# A nanobody against a DUF1883 domain-containing protein

Our target is a DUF1883 domain-containing protein: MSEKSFVEYAWDFLERGSVLVVTLSGPANLRLMDPENFAAYQDGEQHKFHGGLARRAPYRIKVPRSGPWYLAIDLDGLGTRGVRHSVDVQEPVKFEP

Our starting nanobody, numbered sequentially along its chain, is: EVQLVESGGGLVQPGRSLTLSCAASGFNFEAAYMGWYRQAPGKQRELVALINVRRIDYADSVKGRFTISRDNAKNSIYLQMNSLRPEDTALYYCAKIYGGVNGDVNGGKYYWGQGTQVTVSS

The predicted pose of the binder on its target:
Amino acid sequence: MSEKSFVEYAWDFLERGSVLVVTLSGPANLRLMDPENFAAYQDGEQHKFHGGLARRAPYRIKVPRSGPWYLAIDLDGLGTRGVRHSVDVQEPVKFEP
Amino acid sequence: EVQLVESGGGLVQPGRSLTLSCAASGFNFEAAYMGWYRQAPGKQRELVALINVRRIDYADSVKGRFTISRDNAKNSIYLQMNSLRPEDTALYYCAKIYGGVNGDVNGGKYYWGQGTQVTVSS
């Protein structure tokens, strides 16, 4: 059973090439995961994610594939508490004729 | 287009039960972060229950009495409301959340249904 404390953001669809721009008041772990990996993360199992330890804001994470995504923000292994956060989604640049 | 259609509200006596339904369309339902909110007259809209891929969260005031569930085959979420009290009287809204609990993505996007009225009185 997962006892992990985290804040989550959920998008039922993000287009490939979208950029998540994460603003933080302090260091935090950022884990962008598809639904399968997010479910495993919630269960305390190992799974893949994109991102990593963010020490400065803004931190940018590119969405590698179109589809549903979850971003977990946690302080695991960090000595900090009460990190404020926000996430903006920038759509990919589109080329038009 | 995101569409959320609530049903199942009504007038009931205290201690009775109701089941609310929300039929959803226009988005990837299985991956969506969804929930139920309610708004009583003169009060702010408040969270009742949330559901995502694996996690379910409840407001303290409804824990043990209300149960949220999801049926991916019917693209629907439900709220089973047991042991209803007069203070549960409210307009109940189905919600889809895009961007998460803080709602920061481009000003935070909550998609709402029209609401279904639940009235608990003798």

Every structure and outcome here is a prediction, and none rests on measured binding.

## CDR3 and CDR1

We begin in the binder's CDR3 with G99F and G100D. The starting design has no reliable placement on the target, so neither glycine has contacts we can name. This variant is one to drop: it is predicted to bind worse. It finds no clear placement either, so contacts cannot tell us why. The start remains our incumbent, the best design so far.

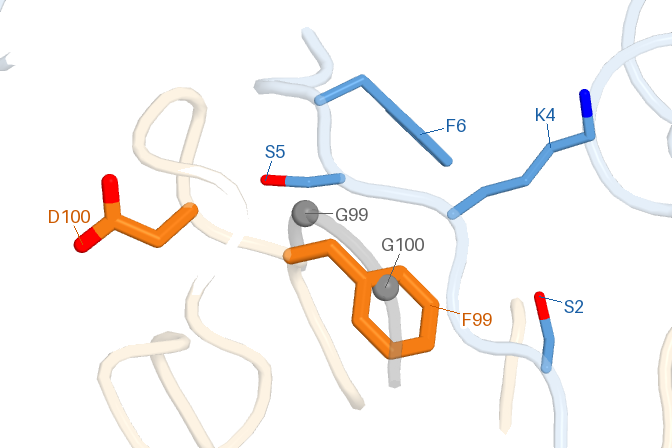
G99F and G100D near target S2, K4, S5 and F6, with the old binder laid onto the new pose; in close-ups, old side chains are gray, new ones orange and target residues blue. Dashes in these pictures mark polar contacts in a single prediction; the text counts only contacts that most of the models share.

Next is A31F in CDR1, again with no contacts to assign to the old residue. Following this change, predicted binding is enhanced, and we have a new incumbent. The binder now has a defined position, with its F31 against target D12, P35 and P68. Prolines offer good surfaces for an aromatic ring, and alanine is probably too short to reach them.

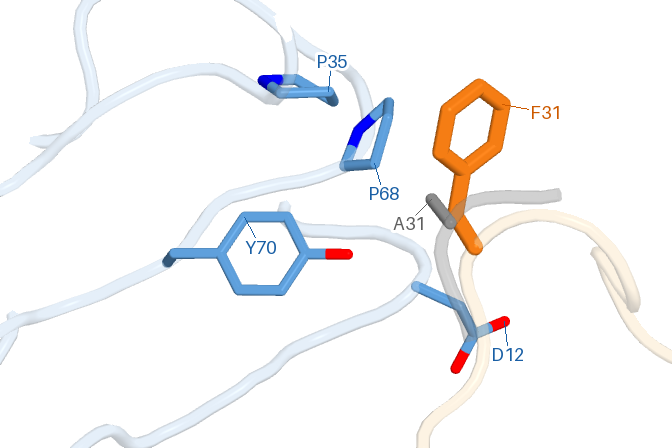
A31F with target D12, P35, P68 and Y70.

Two residues along, Y33E replaces a tyrosine that rests on target A10. My guess, from the modelling, is that this greatly weakens binding, so Y33 stays. The binder loses its defined position. Glutamate probably covers the alanine poorly, and it may also be repelled by nearby target E8.

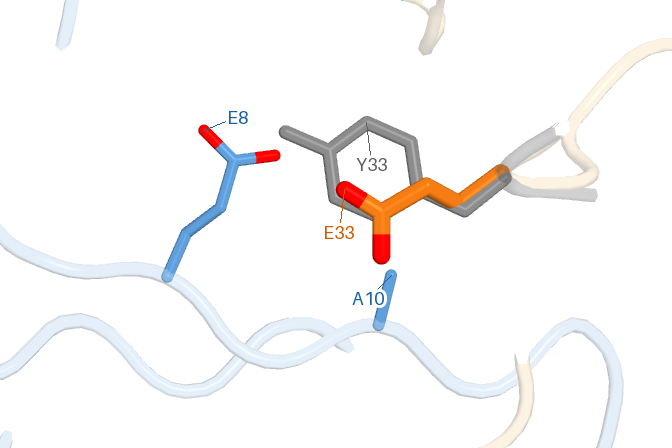
Y33E laid onto the earlier design's pose, with target E8 and A10.

Now take F31I with Y98F. Binder F31 lies against target D12, P35 and P68, while binder Y98 meets target W11 and hydrogen-bonds to the backbone of target F13. Upon these changes, the complex is predicted to form far less readily, and we keep neither. No convincing arrangement emerges. One change removes a ring and the other a hydrogen-bonding hydroxyl, and either loss could be responsible.

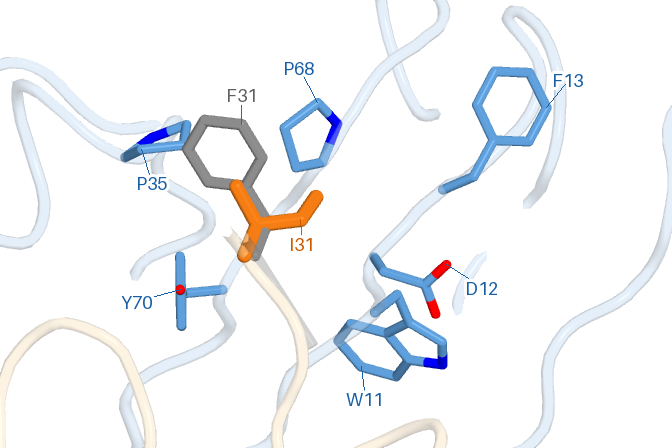
F31I laid onto the earlier design's pose, with target residues including D12, P35 and P68.

## Along CDR3

This round combines Y98D and V105Y. Binder Y98 touches target W11 and F13, whereas binder V105 has no lasting partner. The variant is a keeper, predicted to bind better, and both changes join the incumbent. Binder D98 still lies against target W11, but sits close to the like charge of target D12, and binder Y105 makes no consistent contact. These contacts don't explain the gain, and we can't credit either change alone.

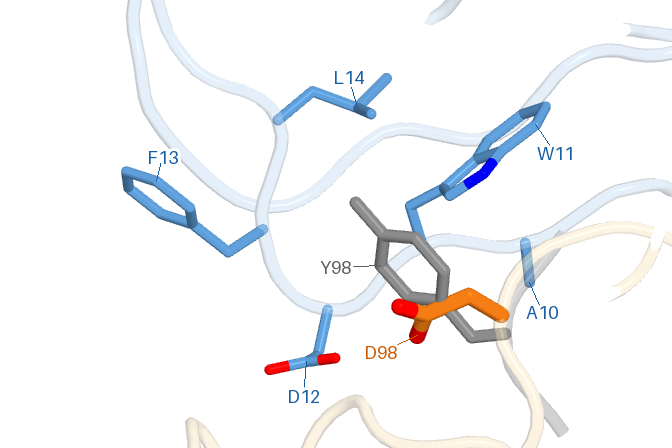
Y98D with target A10, W11, D12, F13 and L14.

What about N106W, where the binder's asparagine leans on target S86? Following this change, computed binding is reduced, so N106 stays. The tryptophan finds no stable partner on the target. Its large ring may simply not fit where the small amide sits.

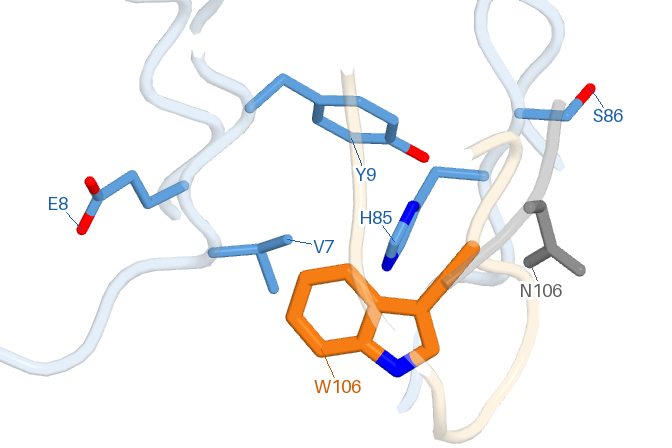
N106W with target V7, E8, Y9, H85 and S86.

Now consider G99V. This binder glycine makes a backbone-to-backbone hydrogen bond with target A10, part of a strand. I expect the change to weaken binding greatly, and the incumbent stands. The variant cannot be placed with confidence. Glycine allows close approach and backbone angles that other residues resist, and pairing with this strand may depend on either property.

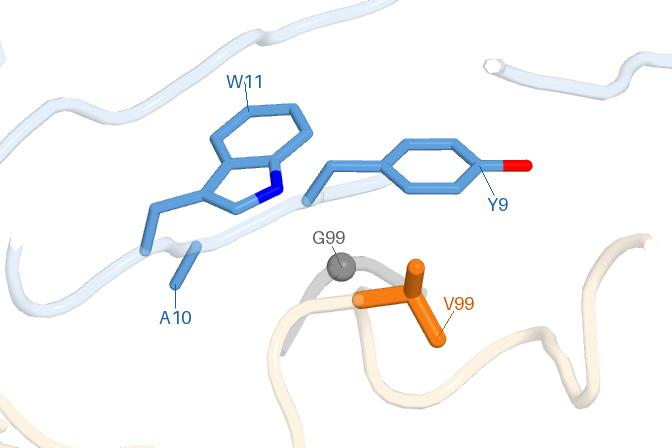
G99V with target Y9, A10 and W11.

D98L and D104V exchange two of the binder's acids for hydrophobic residues. The first acid rests on target W11, and the second only grazes target Y9. Upon these changes, the modelled complex forms far less readily, so both aspartates remain. There is no dependable structure to inspect. Any benefit from relieving the repulsion with target D12 seems to be outweighed, though we can't say by which change.

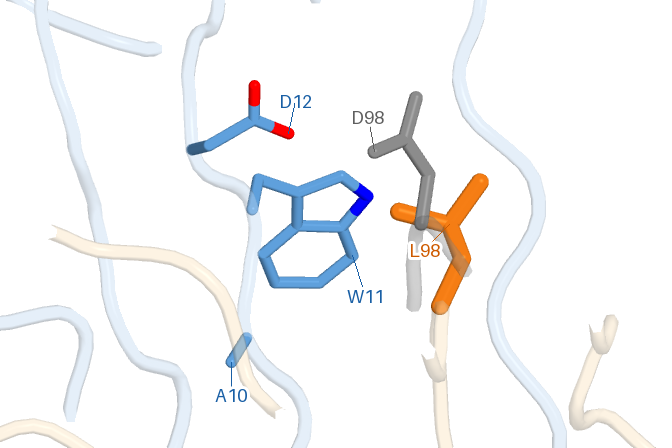
D98L with target A10, W11 and D12.

Next come G99A, at the backbone bond to target A10, and D104N, at the light contact with target Y9. This variant is a drop, predicted to bind far worse. It has no settled position. Even a methyl group may be too much at binder position 99, although the lost charge at 104 could also contribute.

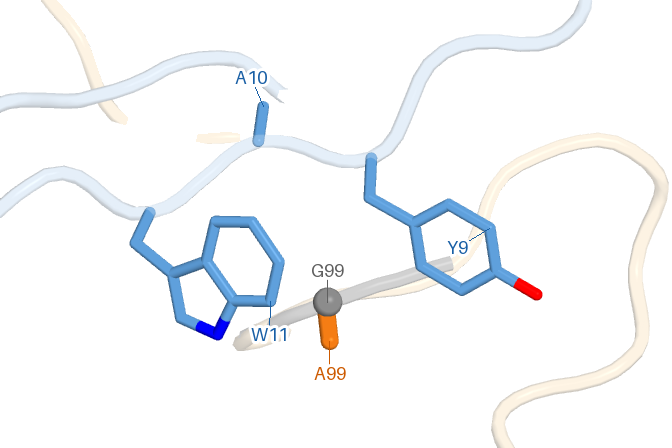
G99A with target Y9, A10 and W11.

G99K puts a long, flexible, positive side chain on that same binder residue opposite target A10. Following this change, predicted binding is sharply reduced, and we keep glycine. Again, no reliable placement appears. Lysine lacks valine's branching, so the trouble probably goes beyond one side-chain shape.

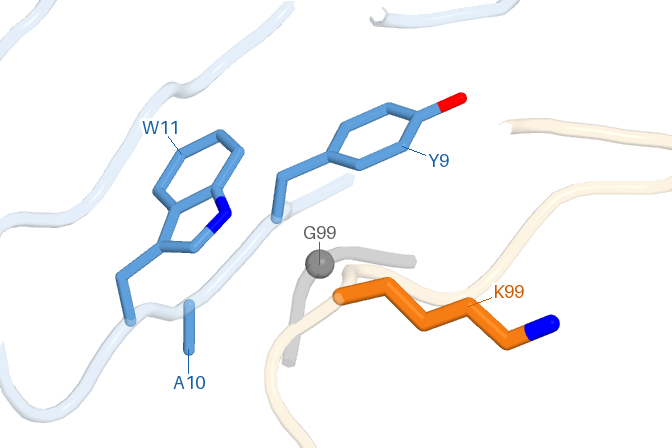
G99K with target Y9, A10 and W11.

## CDR2 and the target's helical surface

Let's turn to R54F. The binder's arginine lies against target Q42, hydrogen-bonds to it, and forms a salt bridge with target D43. My prediction is that the change leaves binding about the same, so the incumbent keeps R54. The phenylalanine nestles against target F38, A39, Q42 and Y70. This patch offers both polar and aromatic partners, and the new packing plausibly repays the lost polar bonds.

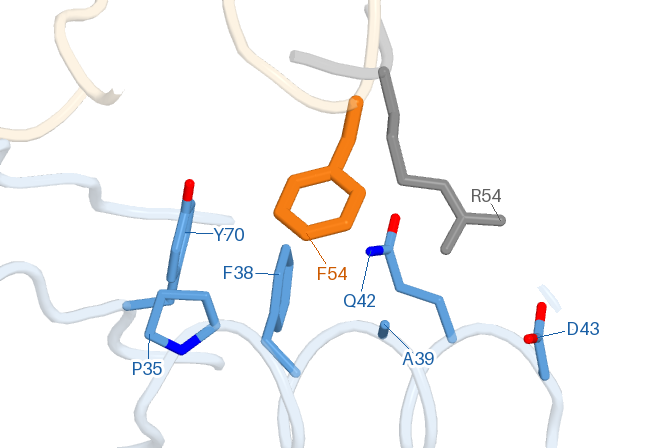
R54F with target P35, F38, A39, Q42, D43 and Y70.

## Around target A10 and D12

Here we pair I97E with G99L. Binder I97 just brushes target A10, the residue whose backbone bonds to binder G99. Upon these changes, the complex is expected to form far less readily, and neither goes forward. The binder's position becomes uncertain. Losing glycine could be enough to account for that, so we learn little about glutamate at 97.

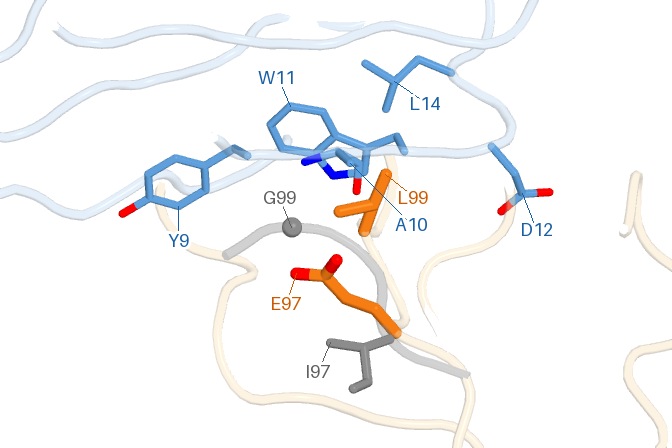
G99L and I97E laid onto the earlier design's pose, with target Y9, A10, W11, D12 and L14.

Now G99L comes with F31L, altering both the glycine bonded to target A10 and the ring against target D12, P35 and P68. We drop this variant, which is computed to bind far worse. It yields no trustworthy arrangement. Leucine may be a poor substitute for a flat ring, but with glycine also gone, that remains untested.

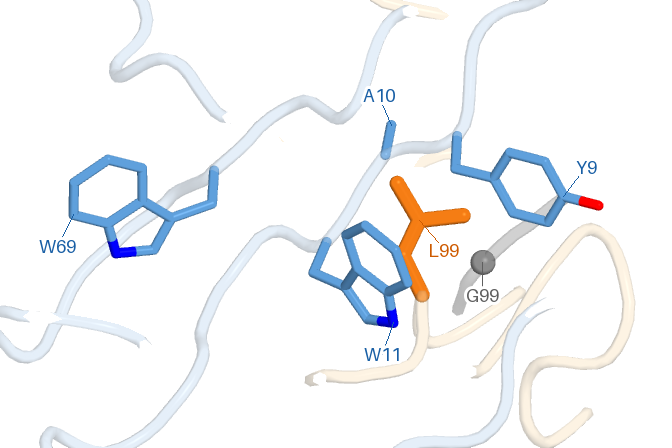
G99L laid onto the earlier design's pose, with target Y9, A10, W11 and W69.

In CDR1, F27V shrinks a binder side chain that only skims target D12. Following this change, modelled binding is enhanced, and V27 enters the incumbent. Valine skims the same residue, so the contacts offer no explanation. An effect on the loop's own shape is possible, but that is speculation.

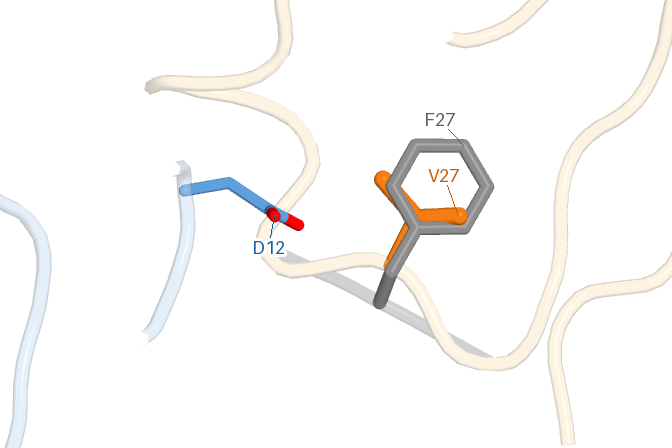
F27V with target D12.

## The target strand from V7 to W11

This round brings N52R in CDR2 and G100Y in CDR3. Binder N52 hydrogen-bonds to target E8, and binder G100 makes only glancing contact with target E8 and Y9. My guess from the prediction is that the pair strengthens binding, and both are carried forward.

Binder R52 now forms a salt bridge with target E8, while binder Y100 lies across target V7, Y9 and H85. Binder Y33 also gains a hydrogen bond to target E8 and packing against target E8 and A10. Charge pairing and broader coverage of the strands could both help, and we can't separate their shares.

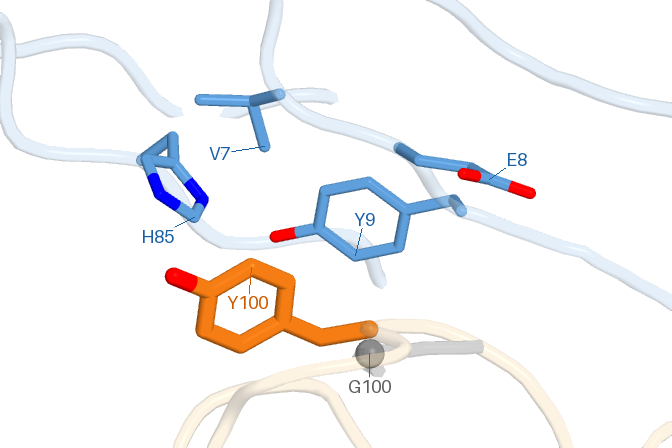
G100Y with target V7, E8, Y9 and H85.

On this new incumbent we try G99W, where glycine still bonds to the backbone of target A10. Upon this change, the predicted complex forms far less readily, so G99 stays. The tryptophan reaches target Y9, but the backbone bond is gone, and binder Y100 leaves target V7, Y9 and H85. That tyrosine instead packs and hydrogen-bonds with target E8, and binder N102 bonds to the backbone of target F6. The loop seems to shift to accommodate the ring, trading good contacts for poorer ones.

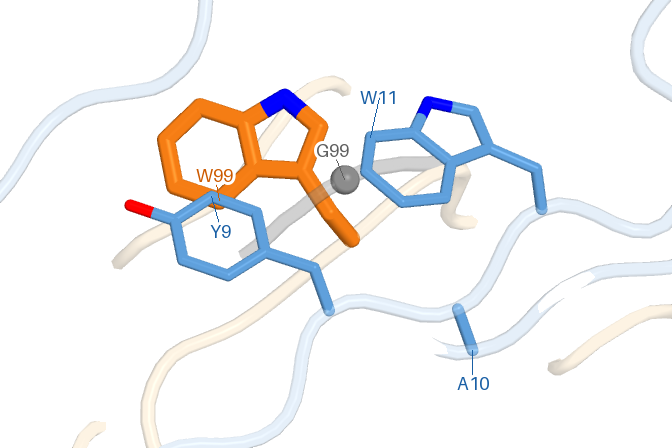
G99W with target Y9, A10 and W11.

Next are V27H and Y100S. Binder V27 scarcely reaches target D12, while binder Y100 covers target V7, Y9 and H85. This variant is one to drop, with far worse predicted binding. The histidine meets target F13, but the serine retains only target Y9. Binder N28 loses its backbone hydrogen bond to target D12, binder R54 its packing on target A39, and binder V101 its backbone pairing with target E8. Losses so widespread suggest that the whole binder sits differently, and either change could contribute.

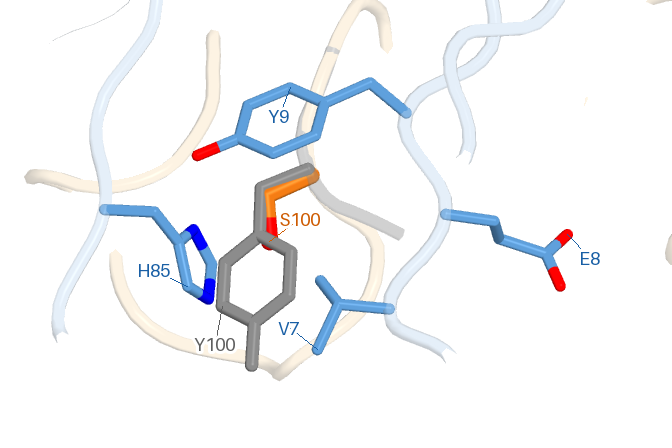
Y100S with target V7, E8, Y9 and H85.

Now we combine R55K with G99K. Binder R55 lightly touches target E3, and binder G99 has its bond to target A10. Following these changes, expected binding is reduced, and the incumbent holds. Binder K55 rests on target Q42 and binder K99 on target Y9, without the glycine's backbone bond. Binder D98 comes off target W11, and binder Y100 off target V7 and Y9. A side chain at 99 again appears to displace its neighbours, though this round doesn't isolate it.

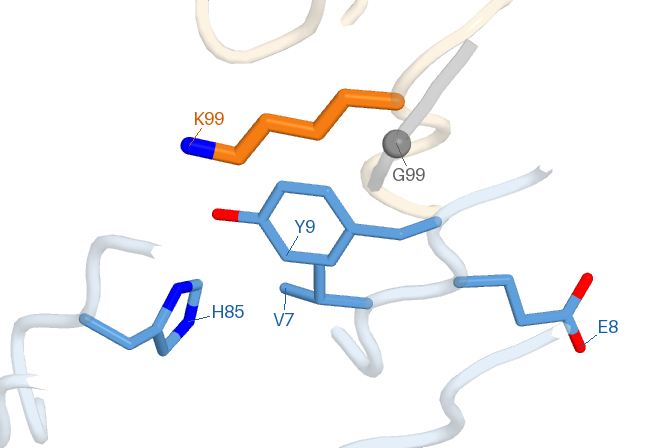
G99K with target V7, E8, Y9 and H85, the old binder laid onto the new pose.

## CDR1 beside target D12

V27F restores phenylalanine where the binder's valine grazes target D12. I expect this to leave binding essentially unchanged, so V27 remains. The ring also just grazes that aspartate, and binder V101 loses its packing against target Y9. Valine's earlier advantage doesn't show here, which suggests that it depends on the rest of the design.

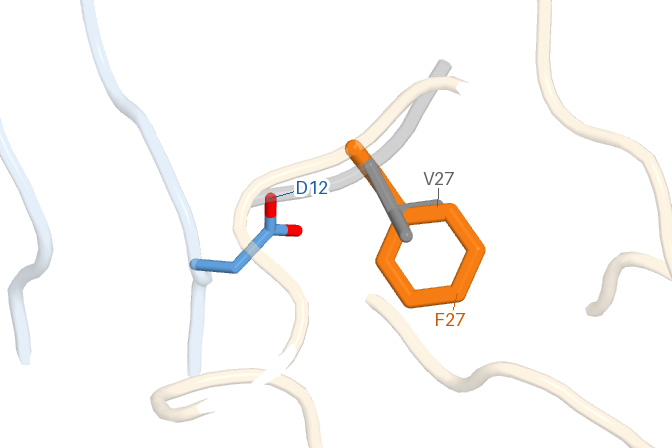
V27F with target D12.

## The whole interface

Our best design carries F27V, A31F, N52R, Y98D, G100Y and V105Y. It is predicted to bind far better than the start, with moderate confidence in the modelled interface.

Its sequence is: EVQLVESGGGLVQPGRSLTLSCAASGVNFEFAYMGWYRQAPGKQRELVALIRVRRIDYADSVKGRFTISRDNAKNSIYLQMNSLRPEDTALYYCAKIDGYVNGDYNGGKYYWGQGTQVTVSS

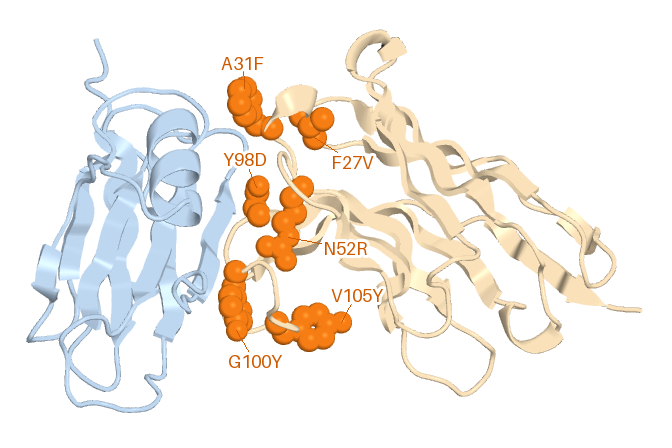
The final complex, with the target pale blue, the binder pale orange and side chains that differ from the start as orange spheres.

So what does this target want? The predictions favor a CDR3 that pairs its backbone with the target's strand, binder G99 with target A10 and binder V101 with target E8. They favor glycine at 99, since every variant replacing it fares worse. Beside it, they favor tyrosine at 100 across target V7, Y9 and H85, together with arginine at 52 facing target E8, a benefit seen only for the pair.

In CDR1, single changes support two aromatic residues: binder F31 against target D12, P35 and P68, and binder Y33 against target E8, A10 and Y70. Target D12 also receives hydrogen bonds from binder N28, packing from binder A32 and a salt bridge from binder K96, though no round tests those positions.

There is more freedom at binder position 54, where arginine and phenylalanine serve about equally, and at 27, where the preference seems to depend on context. Binder D98 and Y105 are favored together, for no clear reason.

What the predictions discourage is glutamate at binder position 33, tryptophan at 106 and, most consistently, a side chain at 99, even one that makes a new contact of its own.